Reading a minibinder interface on a dTTP/UTP pyrophosphatase

A phenylalanine stands out from one helix of our target, the dTTP/UTP pyrophosphatase of Microvenator marinus, and a 65-residue minibinder gathers several side chains around it.

Target sequence: MILASGSPRRREMMEQMGFKVHVRPSDIPEIPDENEGPMAYTRRLCEEKARSVSSNLDSDLWVLAADTVVVQDEKILEKPGDFEHAVSMLKLLSGRWHEVITSFCWNRADVLRVESVTTRVKFWDLDAKTIADYVNSGEPMDKAGAYGIQGLGGLLVEEIEGSFHSVVGLPISHVVRMLNALESESK

Starting binder: DIDRTALRKGAEKNGKWVNLIKVSDPDKPYTYVLVHSDGGYSFLFAKDFDEAYELVKKYVEENLN

Predicted complex (target, then binder):
């Protein structure tokens, strides 16, 4: 299979499931359309990533793409632009539930199927020193919502409701089950 | 560095730490995830947080050397 993602976490999860993974990162604009909701945005991005990679292949392998967003108060929290932006995002998330939406897409030729998984995540109440120390680690700066659940960011999380693997980057059971269904349908 | 003892319900040994997160899934009750300082993770099952925490303490004593 082809993985249209540069995420090491997504590659590792697919390899652990026994896939031989060929990484082909996509290079598409990640910009929400006007009035596009978070779920619609992630679904559109994973489709575009899959088609972009699939259109440049000379093989008939399955392409997997995914996109993950962090959502608070119906708004997408993007990657922080700087230290102060990361601090403000973490203050917004502190002591509250938020959503993590991961959409994924399998694509081969004219076959394309998308699924979305929403997981609720609750942060501990975070004091200013904890937030500043985490942002100073550098870990938040390349992550949506200024955190990742693996590594130091896992210390911020009190509870999740839903799929831990979806918060990591792929709802792996849904991903594998969809591929099995698609392969059965194409007999 | 983040003060790991102030934030987590896990344990630490020799600069390695684990953190315990409750996973609420109505189809799979009693699920917890243990996040590791190396970025790995594992699942454990316990009837409540206190039992999960005792399992974590045992894990740390047996595995983080």
């Amino acid at each position: 299979m082809i993985l249209a993602s540069g995420s090491p976490r997504r590659r590792e999860m697919m390899e652990q499931m026994g896939f031989k993974v060929h990484v082909r990162p996509s290079d598409i604009p990640e910009i929400p359309d006007e009035n596009e909701g978070p779920m619609a945005y992630t679904r559109r991005l994973c489709e575009e990533k899959a088609r972009s990679v699939s259109s440049n292949l000379d093989s008939d392998l399955w392409v997997l793409a995914a996109d993950t967003v962090v959502v608070q108060d119906e708004k997408i929290l993007e990657k922080p632009g700087d230290f102060e932006h990361a601090v403000s995002m973490l203050k917004l998330l502190s002591g509250r539930w938020h959503e993590v939406i991961t959409s994924f897409c399998w694509n081969r030729a004219d076959v394309l199927r998308v699924e979305s998984v929403t997981t609720r995540v609750k942060f501990w109440d975070l004091d200013a020193k904890t937030i500043a120390d985490y942002v100073n680690s550098g870990e938040p700066m390349d992550k949506a919502g200024a955190y990742g659940i693996q590594g130091l960011g896992g210390l911020l999380v009190e509870e999740i409701e839903g799929s831990f693997h979806s918060v990591v980057g792929l709802p792996i059971s849904h991903v594998v089950r969809m591929l099995n269904a698609l392969e059965s349908e194409s007999k | 560095d983040i003060d790991r003892t102030a934030l987590r319900k896990g344990a630490e040994k020799n600069g390695k730490w684990v953190n315990l997160i409750k996973v609420s899934d109505p189809d799979k009750p009693y699920t917890y995830v243990l996040v590791h300082s190396d970025g790995g993770y594992s699942f454990l099952f316990a009837k409540d947080f206190d039992e999960a925490y005792e399992l974590v303490k045992k894990y740390v004593e047996e595995n983080l050397n």

That residue is the target's Phe164. Nearby, the binder's second strand pairs with the target strand running from Glu158 to Glu161. All structures and outcomes here are computed, and none is measured. Each trial makes replacements in the binder and is compared with the baseline, the best design so far.

1. Problem: Would Leu7 to Phe with Arg8 to His tighten or loosen the predicted grip on the target? Solution: Neither, likely. Both old loop residues only graze the target. Phe7 settles against the target's Trp124, Thr130 and Leu155, while His8 stays marginal. The added contact brings no clear benefit, and the baseline stands.

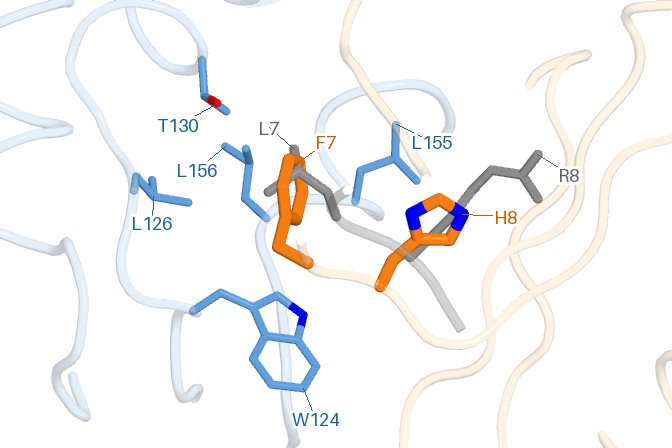
Leu7 to Phe and Arg8 to His near the target's Trp124, Thr130 and Leu155, with old side chains gray, new ones orange and target residues blue. Only one of the repeated predictions is pictured each time, with dashes for its possible hydrogen bonds; some don't hold up in repeat predictions, and the text doesn't count them.

2. Problem: Does Lys9 to His help or harm predicted binding? Solution: It helps. Lys9, in a loop, has no lasting contact, whereas His9 rests against the target's Trp124, plausibly because a flat ring suits an indole surface. The binder's Ile2 also gains contact with the target's Leu152 and Leu155. His9 joins the baseline.

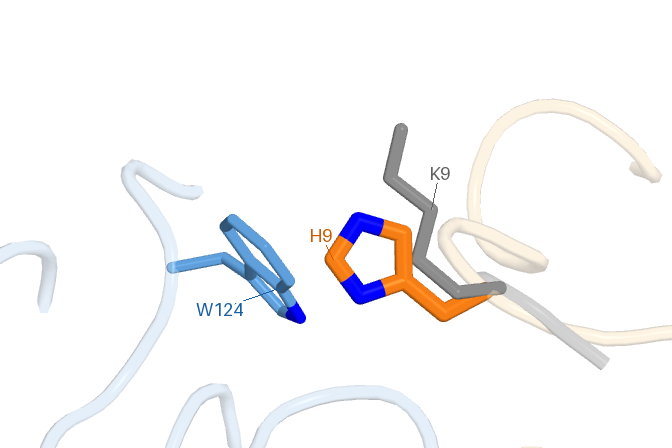
Lys9 to His beside the target's Trp124.

3. Problem: Is modelled binding enhanced by Lys22 to Arg with Phe43 to Tyr? Solution: No, it is greatly diminished. In the baseline, Lys22 on the second strand lies against the target's Glu159 and makes a backbone hydrogen bond with Ile160. Phe43, on the fourth strand, meets the target's Phe164 and His165. Both replacements look conservative, yet the variant cannot be placed reliably on the target, and we cannot tell which is responsible.

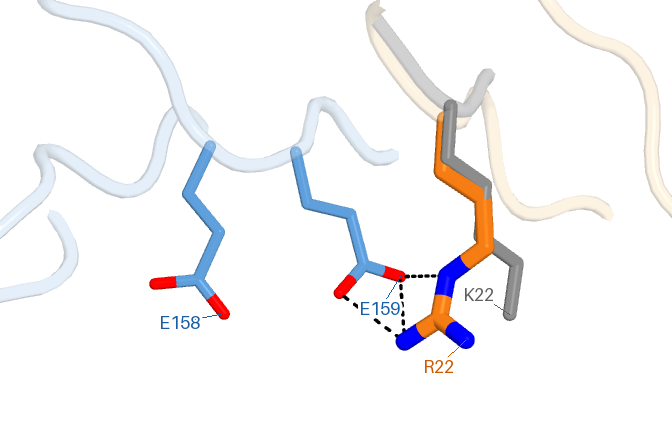
Lys22 to Arg near the target's Glu158 and Glu159.

4. Problem: Is Phe43 to Arg likely to strengthen binding? Solution: No, it is predicted to weaken it greatly. Arg43 loses the target's Phe164 and only brushes His165, and the binder's Ile21 slips off the target's Glu159. A flexible, charged side chain appears a poor substitute for a ring on this aromatic patch.

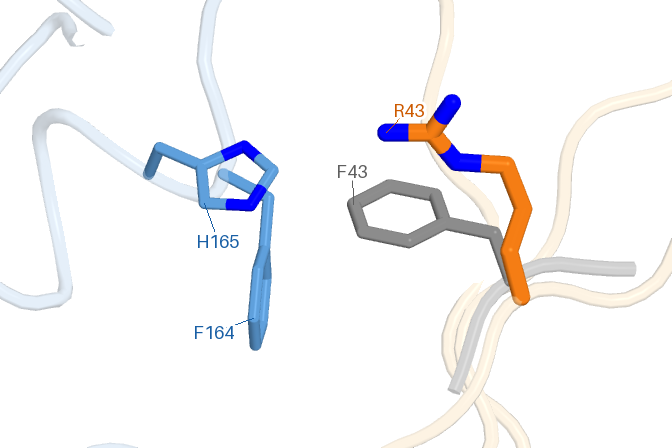
Phe43 to Arg beside the target's Phe164 and His165.

5. Problem: Is Lys22 to Ala with Phe43 to Tyr a better, worse or equivalent binder in the model? Solution: A far worse binder. No dependable complex emerges to show what becomes of the contacts with the target's Glu159 and Phe164. Tyr43 is shared with trial 3, which makes it a suspect, but position 22 changes both times too.

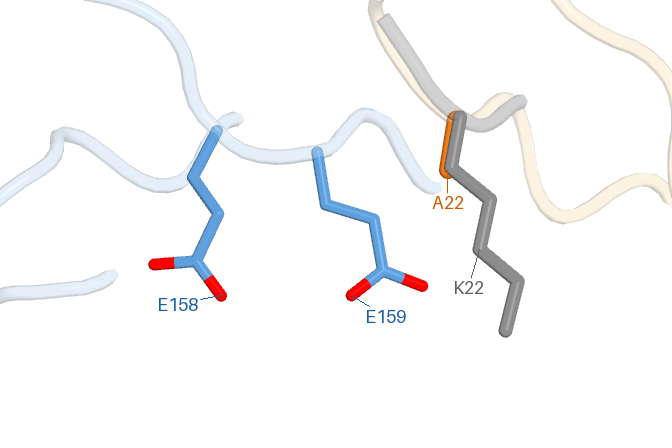
Lys22 to Ala near the target's Glu158 and Glu159.

6. Problem: Where does Ile2 to Tyr with Tyr41 to Phe rank against the baseline in predicted binding? Solution: Below it. Ile2, in the first helix, touches the target's Leu152 and Leu155, but Tyr2 finds no stable partner. On the fourth strand, Phe41 still meets the target's Gln150, Phe164 and His165, but lacks the hydroxyl that bonds to His165. The binder's Asn19 also loses its hydrogen bond to the target's Gly154 backbone. Any of these losses could contribute.

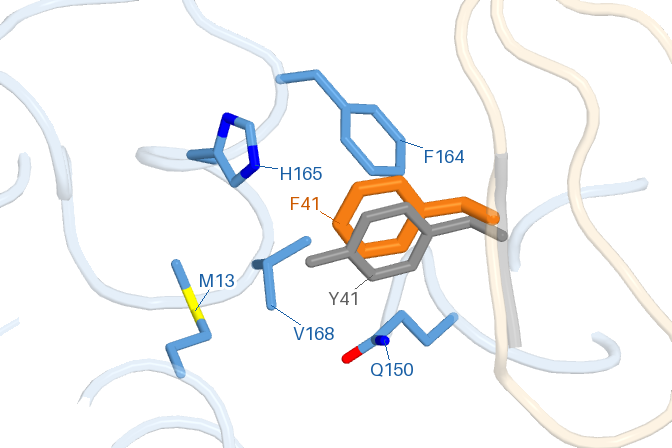
Tyr41 to Phe among the target's Gln150, Phe164 and His165.

7. Problem: Would Leu7 to Met with Tyr41 to Arg tighten or loosen the modelled grip? Solution: Loosen it, severely. Leu7 lies on the target's Leu155 in the baseline, and Tyr41 on the patch around Phe164, but the variant has no trustworthy placement. Putting a charge on that patch may be costly, though Met7 cannot be cleared.

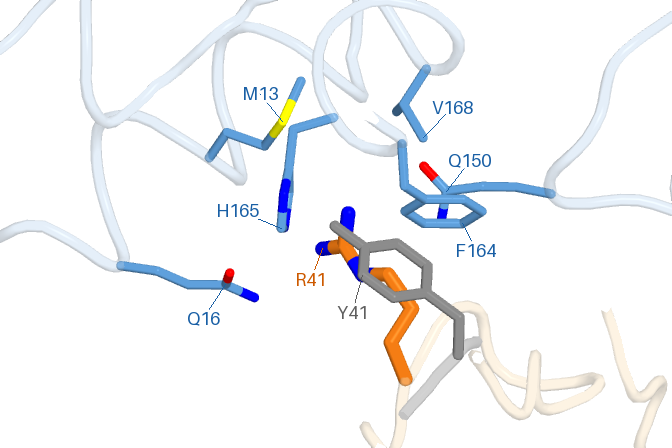
Tyr41 to Arg near the target's Gln150, Phe164 and His165.

8. Problem: Does Lys22 to Gln help or harm predicted binding? Solution: It harms. Gln22 keeps both the contact with the target's Glu159 and the backbone bond to Ile160, so the contacts do not explain the result. One possibility is that lysine's positive charge suits the neighbouring target glutamates.

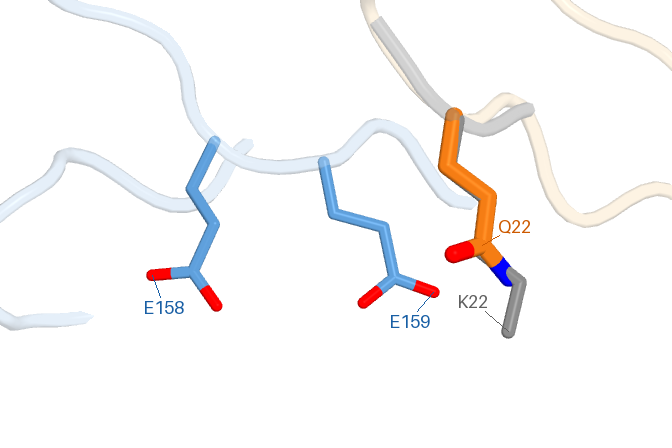
Lys22 to Gln beside the target's Glu158 and Glu159.

9. Problem: Is computed binding enhanced by Ile2 to Val with Asp3 to Ser? Solution: Yes, enhanced. Val2 keeps the target's Leu155 and trades Leu152 for Asp133 and Tyr134. Ser3 gives up a salt bridge to the target's Lys129 and only skims Leu155. Meanwhile, the binder's Thr5 gains contact with Lys129 and a hydrogen bond to Thr130. The smaller side chains may let the first helix seat better. Both enter the baseline, with the credit undivided.

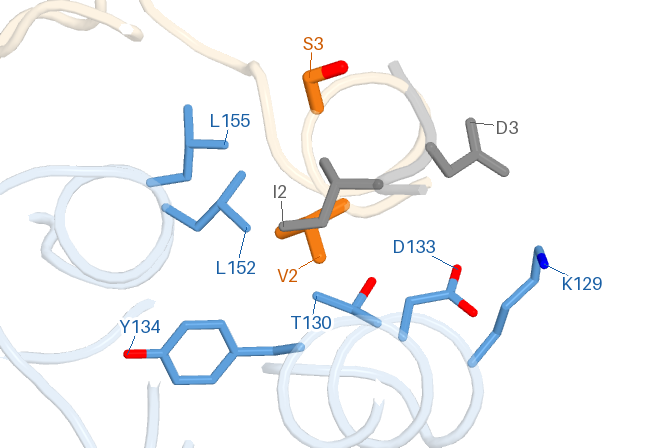
Ile2 to Val and Asp3 to Ser near the target's Lys129, Thr130, Asp133, Tyr134 and Leu155.

10. Problem: Is Asp27 to Thr with Tyr41 to Leu likely to strengthen binding? Solution: No, the prediction is weaker binding. Thr27, in a loop, cannot keep the aspartate's salt bridge to the target's Arg177. Leu41 holds the target's Gln150 and Phe164 but not His165. The binder's Val2, Thr5 and Leu7 lose contacts too. New ones, including a salt bridge from the binder's Lys22 to Glu159, apparently do not compensate.

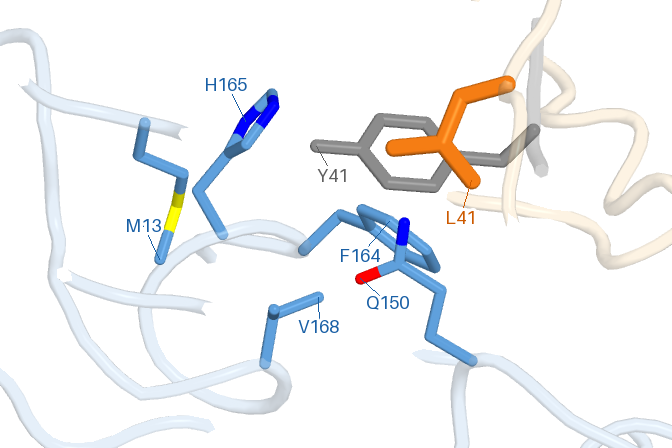
Tyr41 to Leu among the target's Gln150, Phe164 and His165.

11. Problem: Does Lys22 to Phe give a better, worse or equivalent predicted binder? Solution: A far worse one. This replacement alone leaves the model without a credible complex. A bulky, uncharged ring presumably fits poorly where lysine lies along the target's acidic Glu159.

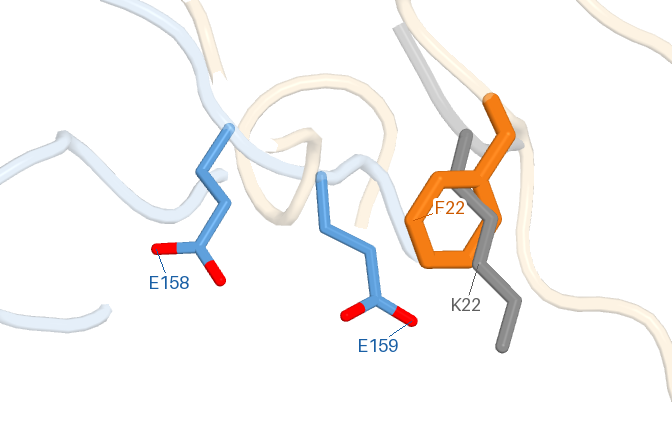
Lys22 to Phe, laid onto the baseline's pose, near the target's Glu158 and Glu159.

12. Problem: How does Lys22 to Ser with Asp25 to Met rank in predicted binding? Solution: Far below the baseline. Ser22 keeps the backbone bond to the target's Ile160 but loses Glu159, and Met25 hardly reaches Gly162, which the loop's aspartate rests on. The binder's Ile21 and Val23 each lose a contact, although Tyr41 regains its hydrogen bond to His165. The paired strands seem to fit less snugly, through either replacement or both.

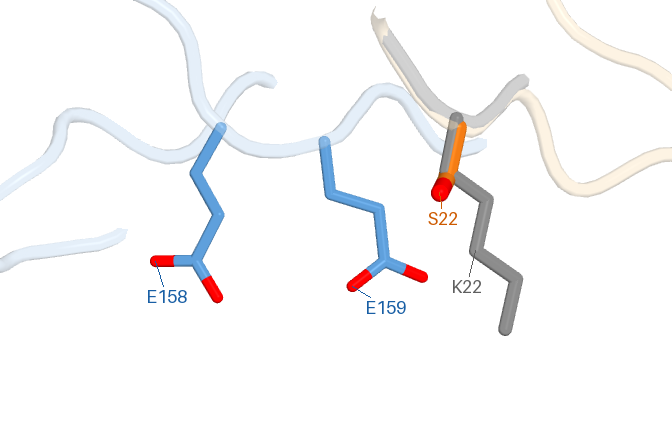
Lys22 to Ser beside the target's Glu158 and Glu159.

13. Problem: Would Arg8 to Tyr tighten or loosen the predicted grip? Solution: Loosen it. In this baseline, Arg8 lies against the target's Trp124 and hydrogen-bonds to the backbone of Asp125. Tyr8 does neither, and the binder's Thr5 leaves the target's Lys129. Arg8 lacks those contacts in trial 1, which may explain why replacing it is tolerated there.

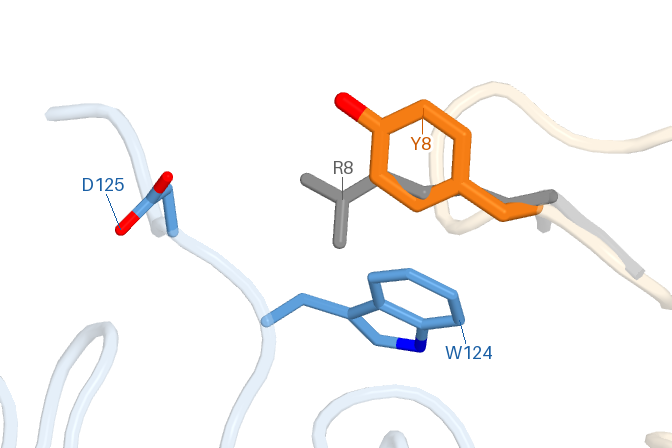
Arg8 to Tyr near the target's Trp124 and Asp125.

14. Problem: Does Val33 to Ile help or harm modelled binding? Solution: It harms. Either side chain reaches the target's Phe164 from the third strand. With Ile33, the binder's Tyr41 bonds to His165, but Ile21 loses the target's Gly154 and Ile160, and Asp25 loses Gly162. The extra carbon may nudge the sheet out of position.

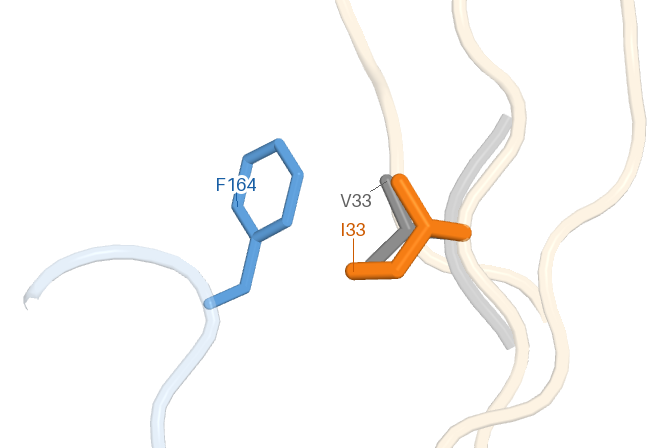
Val33 to Ile beside the target's Phe164.

15. Problem: Is predicted binding enhanced by Ser24 to Thr? Solution: Yes, enhanced. Thr24 keeps the backbone bonds to the target's Ile160 and Gly162 and loses a contact with Glu161, so no new contact explains the gain. Threonine favors strand geometry and may steady the pairing. It enters the baseline.

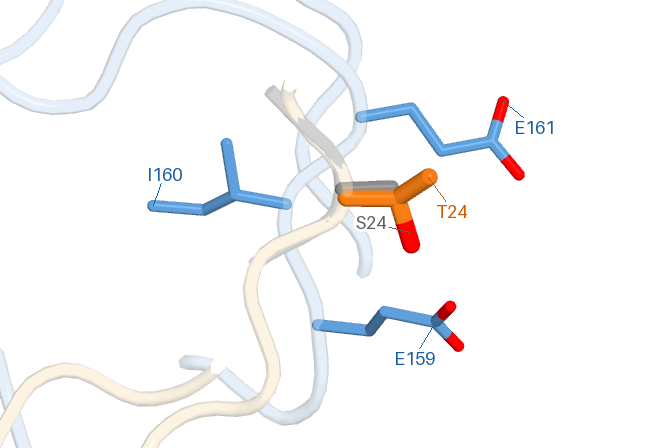
Ser24 to Thr alongside the target's Glu159, Ile160 and Glu161.

16. Problem: Is Arg8 to Glu likely to strengthen binding? Solution: No, it is expected to weaken it. Glu8 lets go of the target's Trp124 and Asp125, and the binder's Thr5 and Leu7 lose Lys129 and Leu155, respectively. The binder's Lys22 does add a backbone bond to Glu158. As with tyrosine, the likely cost is losing arginine's combination of reach and hydrogen-bond donation.

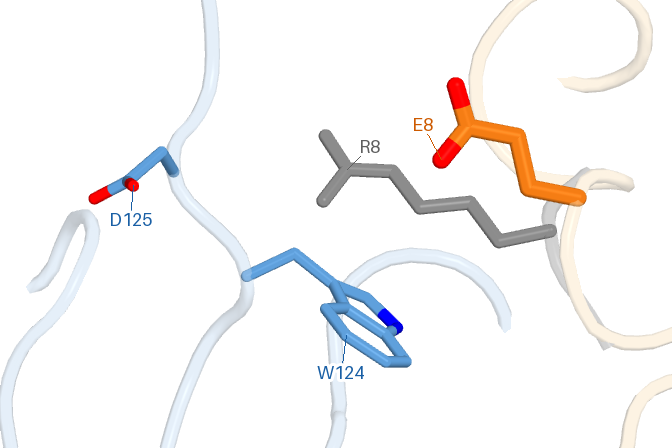
Arg8 to Glu near the target's Trp124 and Asp125.

The best design is the one from trial 15, carrying Ile2 to Val, Asp3 to Ser, Lys9 to His and Ser24 to Thr. It is predicted to bind far better than the start, with a confidently modelled interface.

Final binder: DVSRTALRHGAEKNGKWVNLIKVTDPDKPYTYVLVHSDGGYSFLFAKDFDEAYELVKKYVEENLN

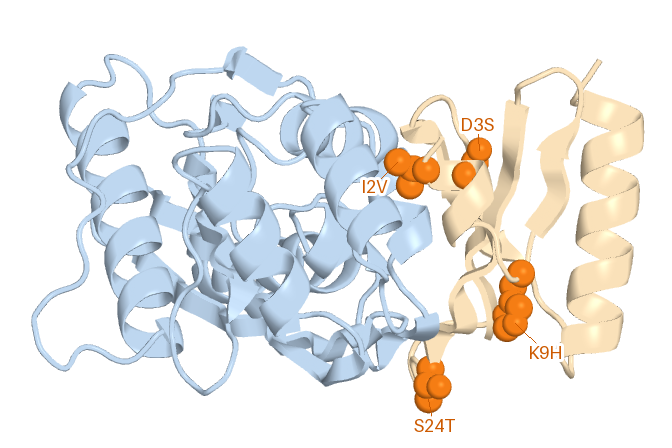
The final complex, with the target pale blue, the binder pale orange and side chains that differ from the start as orange spheres.

What does this target want? The predictions favor a binder strand paired with the target's Ile160 and Gly162, with nonpolar Ile21 and Val23, lysine at position 22 and threonine at 24. Around the target's Phe164 and His165, they favor the aromatic Tyr41 and Phe43 beside a compact Val33. At the target's Trp124, they favor Arg8 and His9. The smaller Val2 and Ser3 are favored as a pair, while Trp17 and Asn19, never varied, hold the target's Gly151 to Leu155 stretch.

The predictions argue against replacing Lys22, putting arginine at position 43, enlarging Val33, or exchanging an engaged Arg8 for tyrosine or glutamate. Every variant lacking Tyr41 also fares worse, though each carries a second replacement.